# Refining a minibinder against an Actinomycetospora PE domain-containing protein

Target, a PE domain-containing protein from Actinomycetospora (possibly one domain of it): MSGPGPASERGFAALDPADAERFAGRVDDLERTVAEAREALRRLAEDPLATGTGQENTEMAAWYRELLVTDTVPAADDLARQLDAVRRAVVEGTAAWRESERSIRDSLDPGPGPDDG

Starting binder, 70 residues long: MTEEEKEIVKRQEKIAEILKKNNLPPEKKEEYVDLHKELFSLFKKNEKMKAELKEKGVGGLEELIKEANS

Here is the predicted structure of the unmutated complex.
Amino acid sequence: MSGPGPASERGFAALDPADAERFAGRVDDLERTVAEAREALRRLAEDPLATGTGQENTEMAAWYRELLVTDTVPAADDLARQLDAVRRAVVEGTAAWRESERSIRDSLDPGPGPDDG
Amino acid sequence: MTEEEKEIVKRQEKIAEILKKNNLPPEKKEEYVDLHKELFSLFKKNEKMKAELKEKGVGGLEELIKEANS
Repeated sequence: MSGPGPASERGFAALDPADAERFAGRVDDLERTVAEAREALRRLAEDPLATGTGQENTEMAAWYRELLVTDTVPAADDLARQLDAVRRAVVEGTAAWRESERSIRDSLDPGPGPDDG
Repeated sequence: MTEEEKEIVKRQEKIAEILKKNNLPPEKKEEYVDLHKELFSLFKKNEKMKAELKEKGVGGLEELIKEANS
């Protein structure tokens, strides 16, 4: 009955430090670029189209803003959330790599014997 | 093609059709198109990173994405 919990079957593979640093840099670059694009899209949605003459132009402007608010900005938000998940996966993969290295080293060490006590 | 890439392509087709039906001022149309091209490129880069992490066996990625999308 002493069996561990169900999480022991997870597929944690090591993400070595060089790969982790490279991935983290790519995530940082993408997060910054997505944030800039998201802000540009929000400014575009809030910018009144100075085409307010005529009902067709007014309806077109309102519809264009609706597209940005209901579709495009949410898509950028979704990308930002996915990038955060990728960042967390990189962090967890790096932690798993360090734990695996320590565990392997500990298991190979003749271990419990003292050094000559 | 991944399901997320299919959704992105469908969204781009919808946007392109909408831009054809509307008389947006030319500068706004160009700005919108440029921003959507950049956003699509960013989606593709993210999909590539997710695929690379899955290939390296980094676990938990899909659960983290599911939490982020809830």

The site is a long, mostly helical surface. Nonpolar target residues such as F23, L30, L44, W63, Y64, L79 and V86 lie among polar ones such as R26, D71 and Q82. The binder has three helices, and the second runs along most of the site.

Every structure and binding outcome here comes from computation, with nothing measured. All replacements are in the binder, and each trial starts from, and is compared with, the best design so far.

## Trial 1

What does H to L at position 36, in helix 2, do?

Predicted affinity decreases, so H36 stays. The histidine rests against target T72 and hydrogen-bonds to it, which a leucine side chain cannot do. That loss may matter, but the variant cannot be placed reliably on the target.

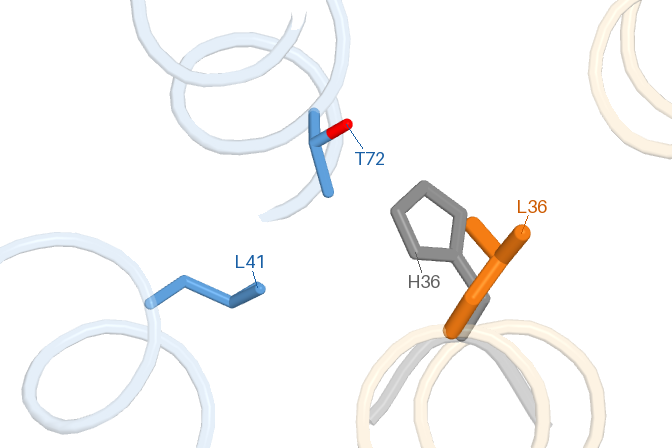
H to L at position 36, with the old side chain in gray, the new one in orange, and target L41 and T72 in blue. The close-ups each come from a single predicted structure, whose polar contacts are dashed; the text follows the consensus of the predictions, so the two can differ.

## Trial 2

How do R to Y at position 11 and L to F at position 53 fare together?

They are predicted to diminish binding greatly and are dropped. Binder R11, in helix 1, contacts target D71, while binder L53, in helix 2, meets target F23 and V90. The variant's pose is uncertain, and the effects of lost charge and added bulk cannot be separated.

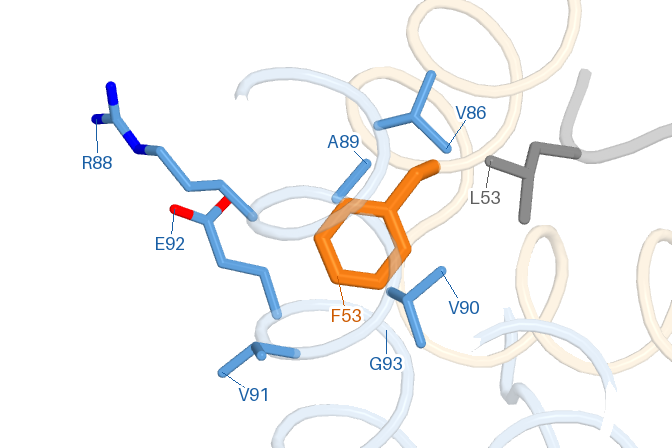
L to F at position 53, overlaid on the earlier pose near target V86, A89 and V90.

## Trial 3

What follows from G to L at position 57, between helices 2 and 3?

Predicted affinity decreases sharply, and G57 remains. The glycine forms a backbone hydrogen bond with target A13. Leucine may resist a turn that glycine adopts easily, though no dependable pose is available to check this.

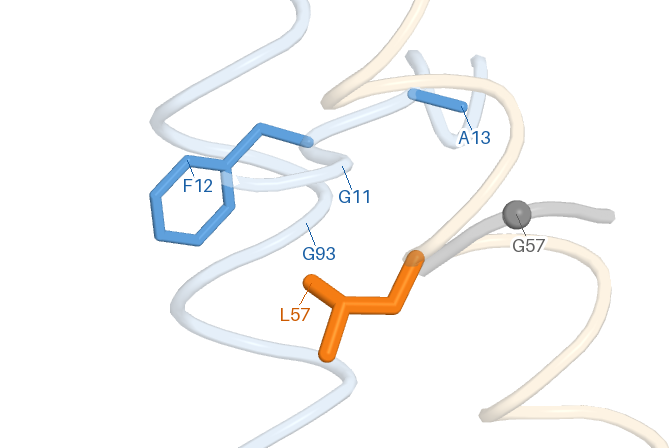
G to L at position 57, overlaid on the earlier pose near target G11, F12 and A13.

## Trial 4

How does the design respond to N to S at position 22, in the loop after helix 1?

Predicted affinity increases greatly, making this the best design so far. The asparagine lies against target M60, whereas the serine meets target L49 and the binder shifts. In helix 1, binder R11, K14 and I15 gain contacts with target L67, W63 and Y64, respectively. Losses include the salt bridge from binder K28 to target D47. The smaller residue plausibly lets helix 1 settle onto the aromatic patch.

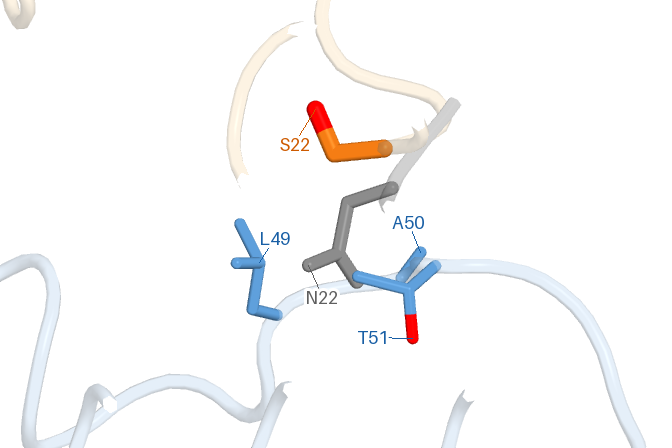
N to S at position 22 near target L49, A50 and T51, with the old binder overlaid on the new pose.

## Trial 5

What comes of L to A at position 35, in helix 2?

The variant is inferior by the score, so L35 stays. Leucine contacts target A37 in the current pose, and alanine contacts target L41 instead. Binder L19, S22 and N23 also lose contacts with target Y64, L49 and A50, suggesting that leucine's bulk helps seat this end of the binder.

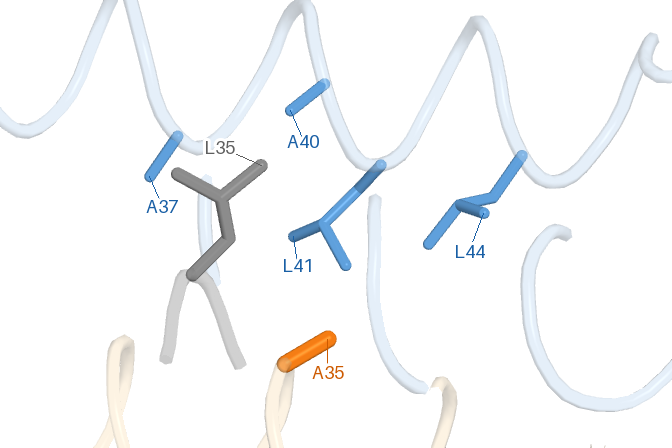
L to A at position 35, among target A37, A40, L41 and L44.

## Trial 6

What is the effect of E to K at position 38, in helix 2?

Predicted affinity is about the same, and E38 is retained. Both side chains lean on target T33. That neighbor is uncharged, which may explain why reversing the charge matters little.

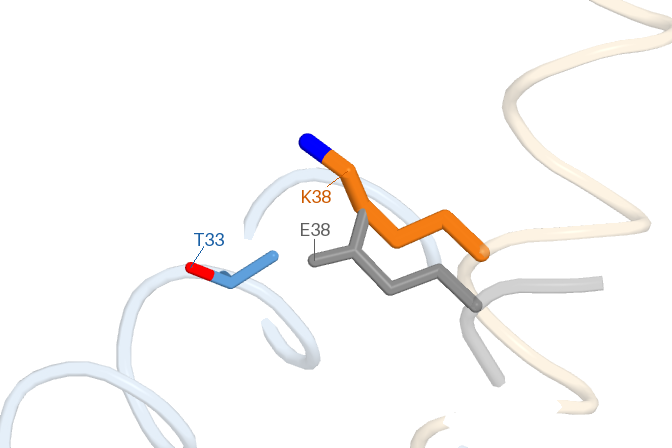
E to K at position 38, beside target T33.

## Trial 7

How does K to L at position 45, in helix 2, turn out?

It is predicted to boost binding and is carried forward. Either residue only grazes target L30, while elsewhere binder N69 gains a hydrogen bond to the backbone of target D19. A modest aliphatic side chain may suit this nonpolar edge, but the local contacts explain little.

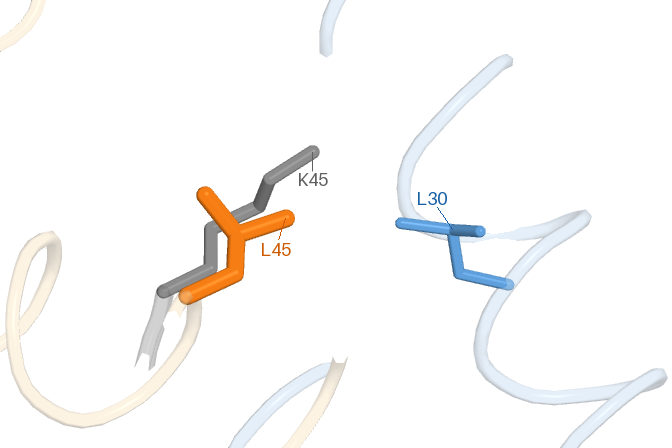
K to L at position 45, beside target L30.

## Trial 8

What happens with Y to R at position 32 and M to I at position 49, both in helix 2?

Predicted affinity decreases steeply, and neither is kept. Binder position 32 still meets target L44, and position 49 still meets target F23 and V86, though binder L24 loses target L44. A positive charge beside that leucine could be costly, but this trial alone cannot assign blame.

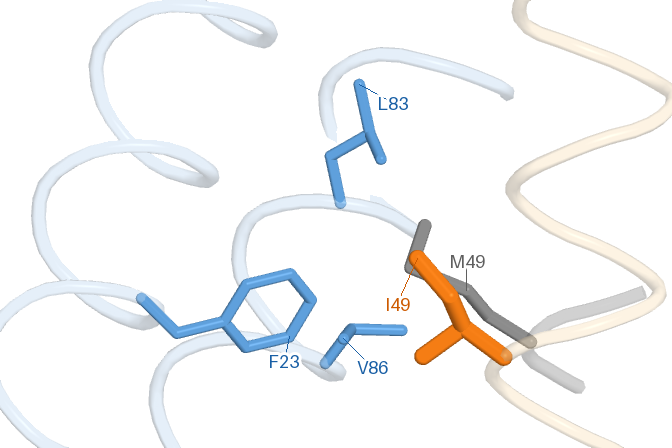
M to I at position 49, near target F23, L83 and V86.

## Trial 9

What do F to Y at position 43 and G to V at position 59 do together?

The pair is far inferior by the score and is discarded. Binder F43, in helix 2, contacts target A75 and L79. Tyrosine keeps the latter and hydrogen-bonds to target D78. In helix 3, valine reaches target G11, where glycine has no stable partner. The binder shifts and its R11 and I15 lose target L67 and W63, which may outweigh the new contacts.

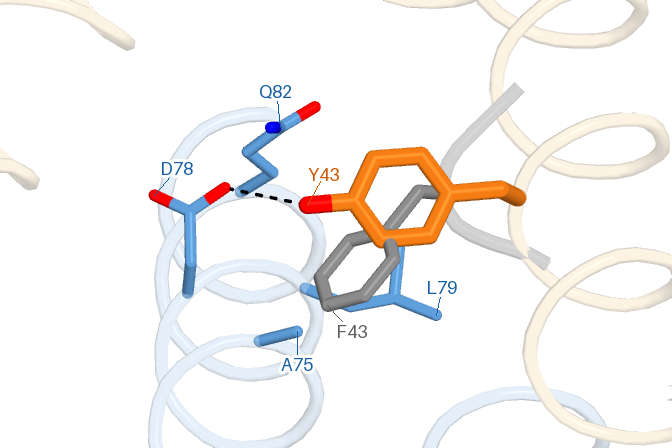
F to Y at position 43 near target A75, D78 and L79, with the old binder overlaid on the new pose.

## Trial 10

How does I to L at position 65, in helix 3, compare?

Predicted binding is essentially unchanged, so I65 stays. Both isomers touch target F23, with leucine exchanging target D19 for R26. Helix 2 gains nonpolar contacts while binder A68 and N69 lose hydrogen bonds, so the changes may roughly cancel.

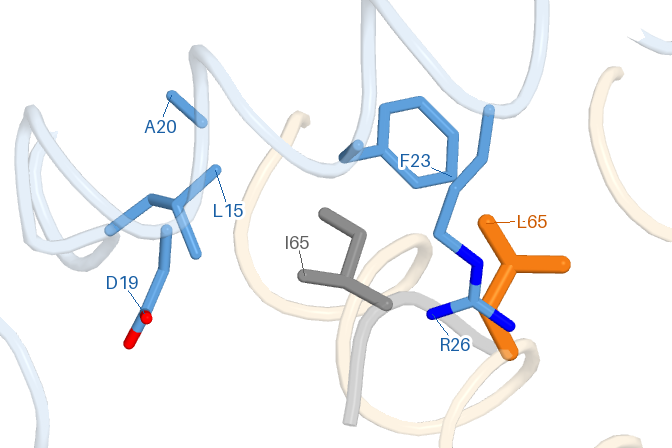
I to L at position 65, near target D19, F23 and R26.

## Trial 11

What results from Y to I at position 32 with E to F at position 62?

Predicted affinity decreases, and both are dropped. Isoleucine preserves the contact with target L44. In helix 3, phenylalanine lies against target L15, whereas glutamate only skims target A14. However, binder L19, L24 and M49 lose target Y64, L44 and F23. These scattered losses cannot be traced to either replacement alone.

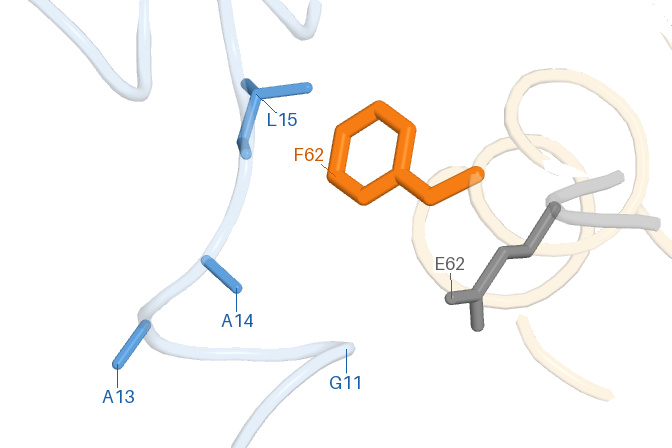
E to F at position 62, near target A13, A14 and L15.

## Trial 12

What does L to E at position 45 do?

It is predicted to diminish binding, so L45 remains. Glutamate contacts target L30 more fully than leucine does and forms a salt bridge with target R26. Yet the pose moves, separating binder I15, E17 and S22 from target W63, M60 and L49. The new charge pair apparently fails to repay those distant losses.

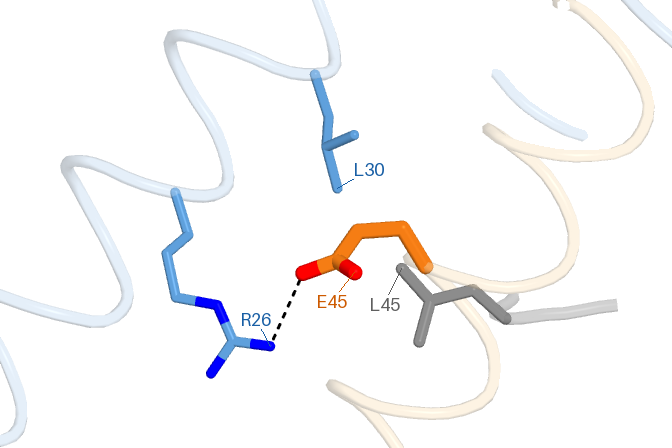
L to E at position 45, beside target R26 and L30.

## Trial 13

How does G to V at position 59 fare alone?

It is inferior by the score, and G59 stays. Valine adds only glancing contact with target G11 and F12, while binder L24 loses target L44 and helix 2 exchanges several partners. The decline is smaller than in trial 9, suggesting that the tyrosine at position 43 adds to the cost there.

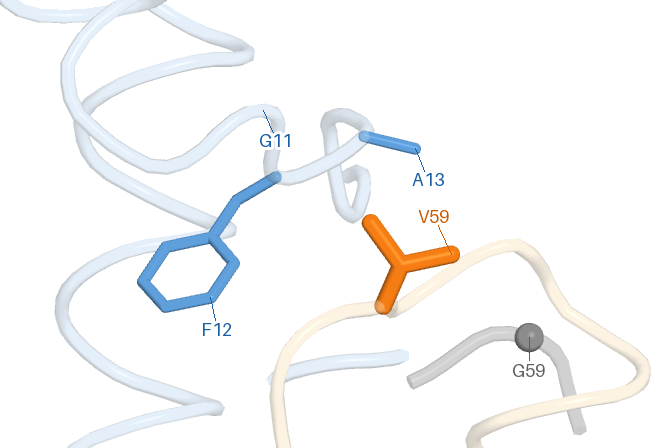
G to V at position 59 near target G11, F12 and A13, with the old binder overlaid on the new pose.

## Trial 14

What follows from N to V at position 23 and K to V at position 50?

Predicted affinity decreases, and the pair is set aside. Binder loop position 23 keeps its backbone hydrogen bond with target A50. In helix 2, position 50 trades a faint contact with target Q82 for one with target V86. The binder shifts and its I15 and E17 lose target W63 and M60, a possible cause that either replacement could produce.

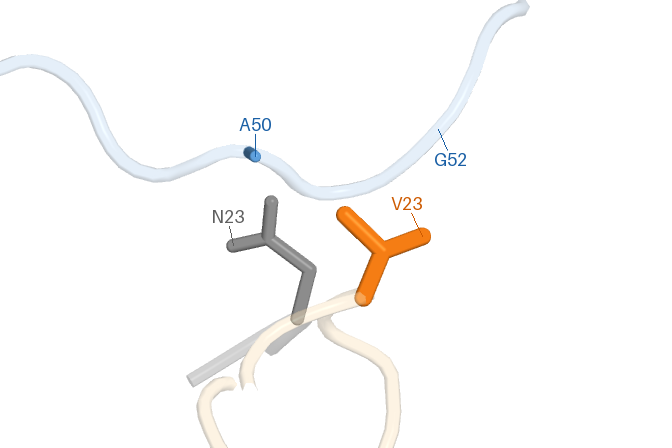
N to V at position 23, near target A50 and G52.

## Trial 15

What does M to I at position 49 do by itself?

Predicted affinity holds about level, and M49 is retained. Isoleucine keeps the contact with target V86 but loses target F23. Because trial 8 starts from the same design, its large decline probably involves the arginine at position 32, alone or in combination.

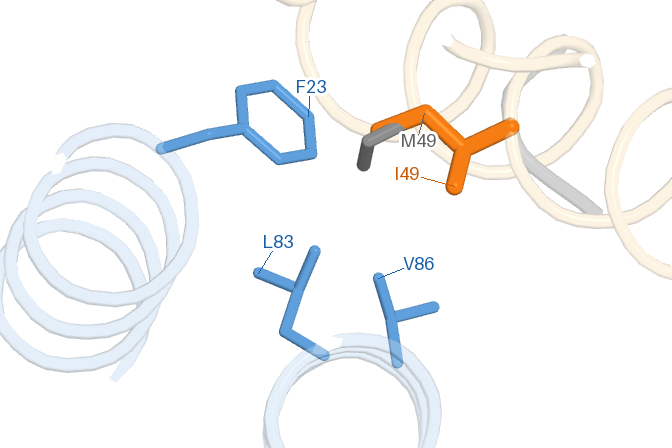
M to I at position 49, with target F23, L83 and V86.

## Trial 16

How do P to S at position 25 and A to M at position 68 turn out?

The pair is superior by the score and joins the best design so far. Neither residue at loop position 25 has a lasting target contact. In helix 3, alanine touches target F23 and makes a backbone hydrogen bond to target R26, while methionine lies across target F23, R26 and L30. This broader nonpolar coverage is a plausible explanation, but neither replacement is tested alone.

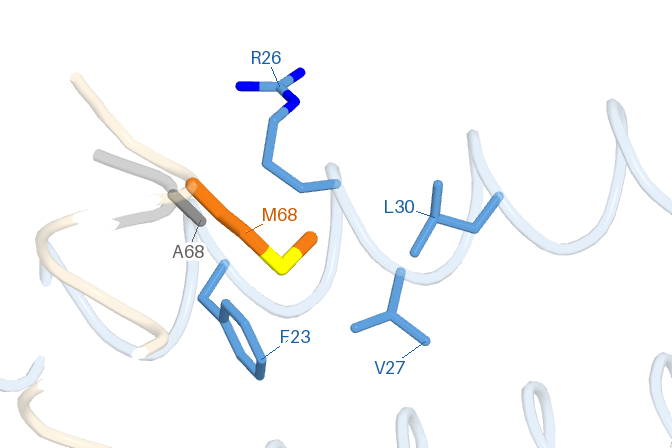
A to M at position 68, near target F23, R26, V27 and L30.

## Trial 17

What does M to I at position 49 do in this updated design?

Here predicted affinity decreases, so M49 stays. Isoleucine again keeps target V86 and loses target F23. This time binder N46 also loses target L83, and binder K50 loses a hydrogen bond to target Q82. The cost of a shorter, branched side chain seems to depend on its surroundings.

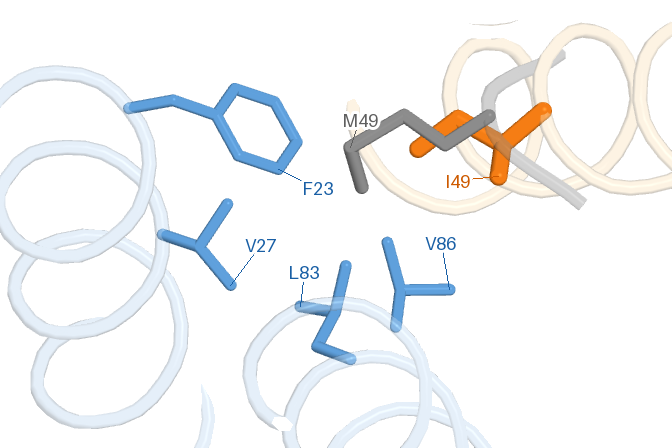
M to I at position 49, among target F23, V27, L83 and V86.

## Trial 18

What comes of K to Y at position 21 and L to Y at position 42?

Together they are predicted to diminish binding and are not kept. At the end of helix 1, lysine rests on target M60, while tyrosine only brushes target T51. At position 42, tyrosine adds target T33 to leucine's partners, target L30 and V34, but binder L39 loses target V34 and A76. Either the lost methionine contact or crowding along helix 2 could be responsible.

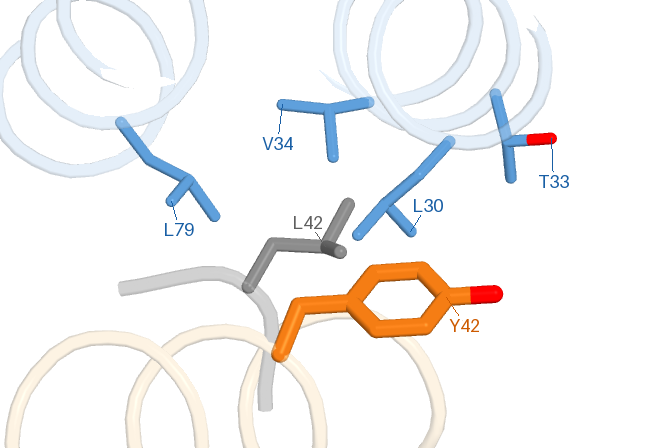
L to Y at position 42, near target L30, T33, V34 and L79.

## Trial 19

How does the design respond to L to Y at position 45?

Predicted affinity decreases, and L45 remains. A marginal contact with target L30 gives way to an equally marginal one with target F23. Binder L39 loses target A76, and helix 3 contacts rearrange. The ring may disturb the fit while burying little surface itself.

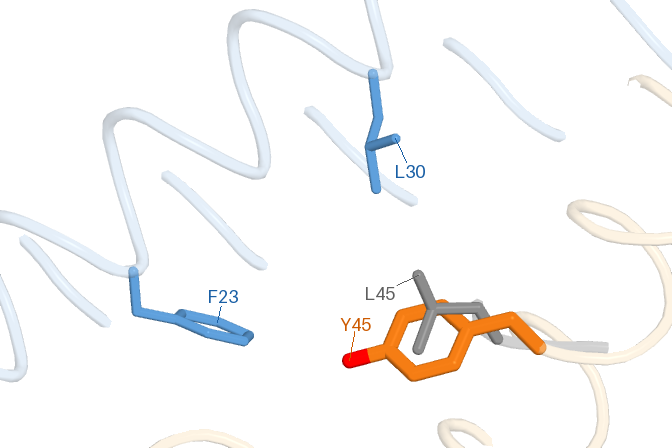
L to Y at position 45, near target F23 and L30.

## The best design overall

The design from trial 16 is far superior to the start by the score, and its interface is predicted with confidence. It carries N to S at position 22, P to S at position 25, K to L at position 45 and A to M at position 68.

Final sequence: MTEEEKEIVKRQEKIAEILKKSNLSPEKKEEYVDLHKELFSLFKLNEKMKAELKEKGVGGLEELIKEMNS

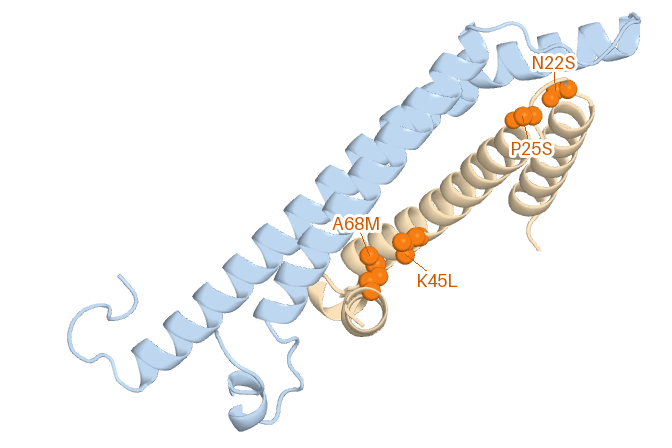
The final complex, with the target in pale blue, the binder in pale orange and side chains that differ from the start as orange spheres.

## What this target wants from a binder

The predictions favor nonpolar coverage along the whole site. At one end, binder I15, I18 and L19 cover the patch around target W63 and Y64, and binder R11 pairs with target D71. A small serine at binder position 22, beside target L49, gives the largest predicted gain.

In the middle, the favored design uses hydrophobic binder Y32, L35, L39, L42 and F43, with hydrogen bonds from binder H36 to target Y64 and from binder N46 and K50 to target Q82. Leucine is the best of the residues tried at position 45, while position 38 accepts either charge. At the other end, binder M49, L61, I65 and M68 surround target F23 with nonpolar side chains.

The predictions disfavor leucine or valine in place of the glycines at binder positions 57 and 59, respectively, as well as alanine at 35, leucine at 36, and probably arginine at 32 and tyrosine at 43. They also disfavor new local contacts, even a salt bridge, that come with loosening helix 1 from the target's aromatic patch.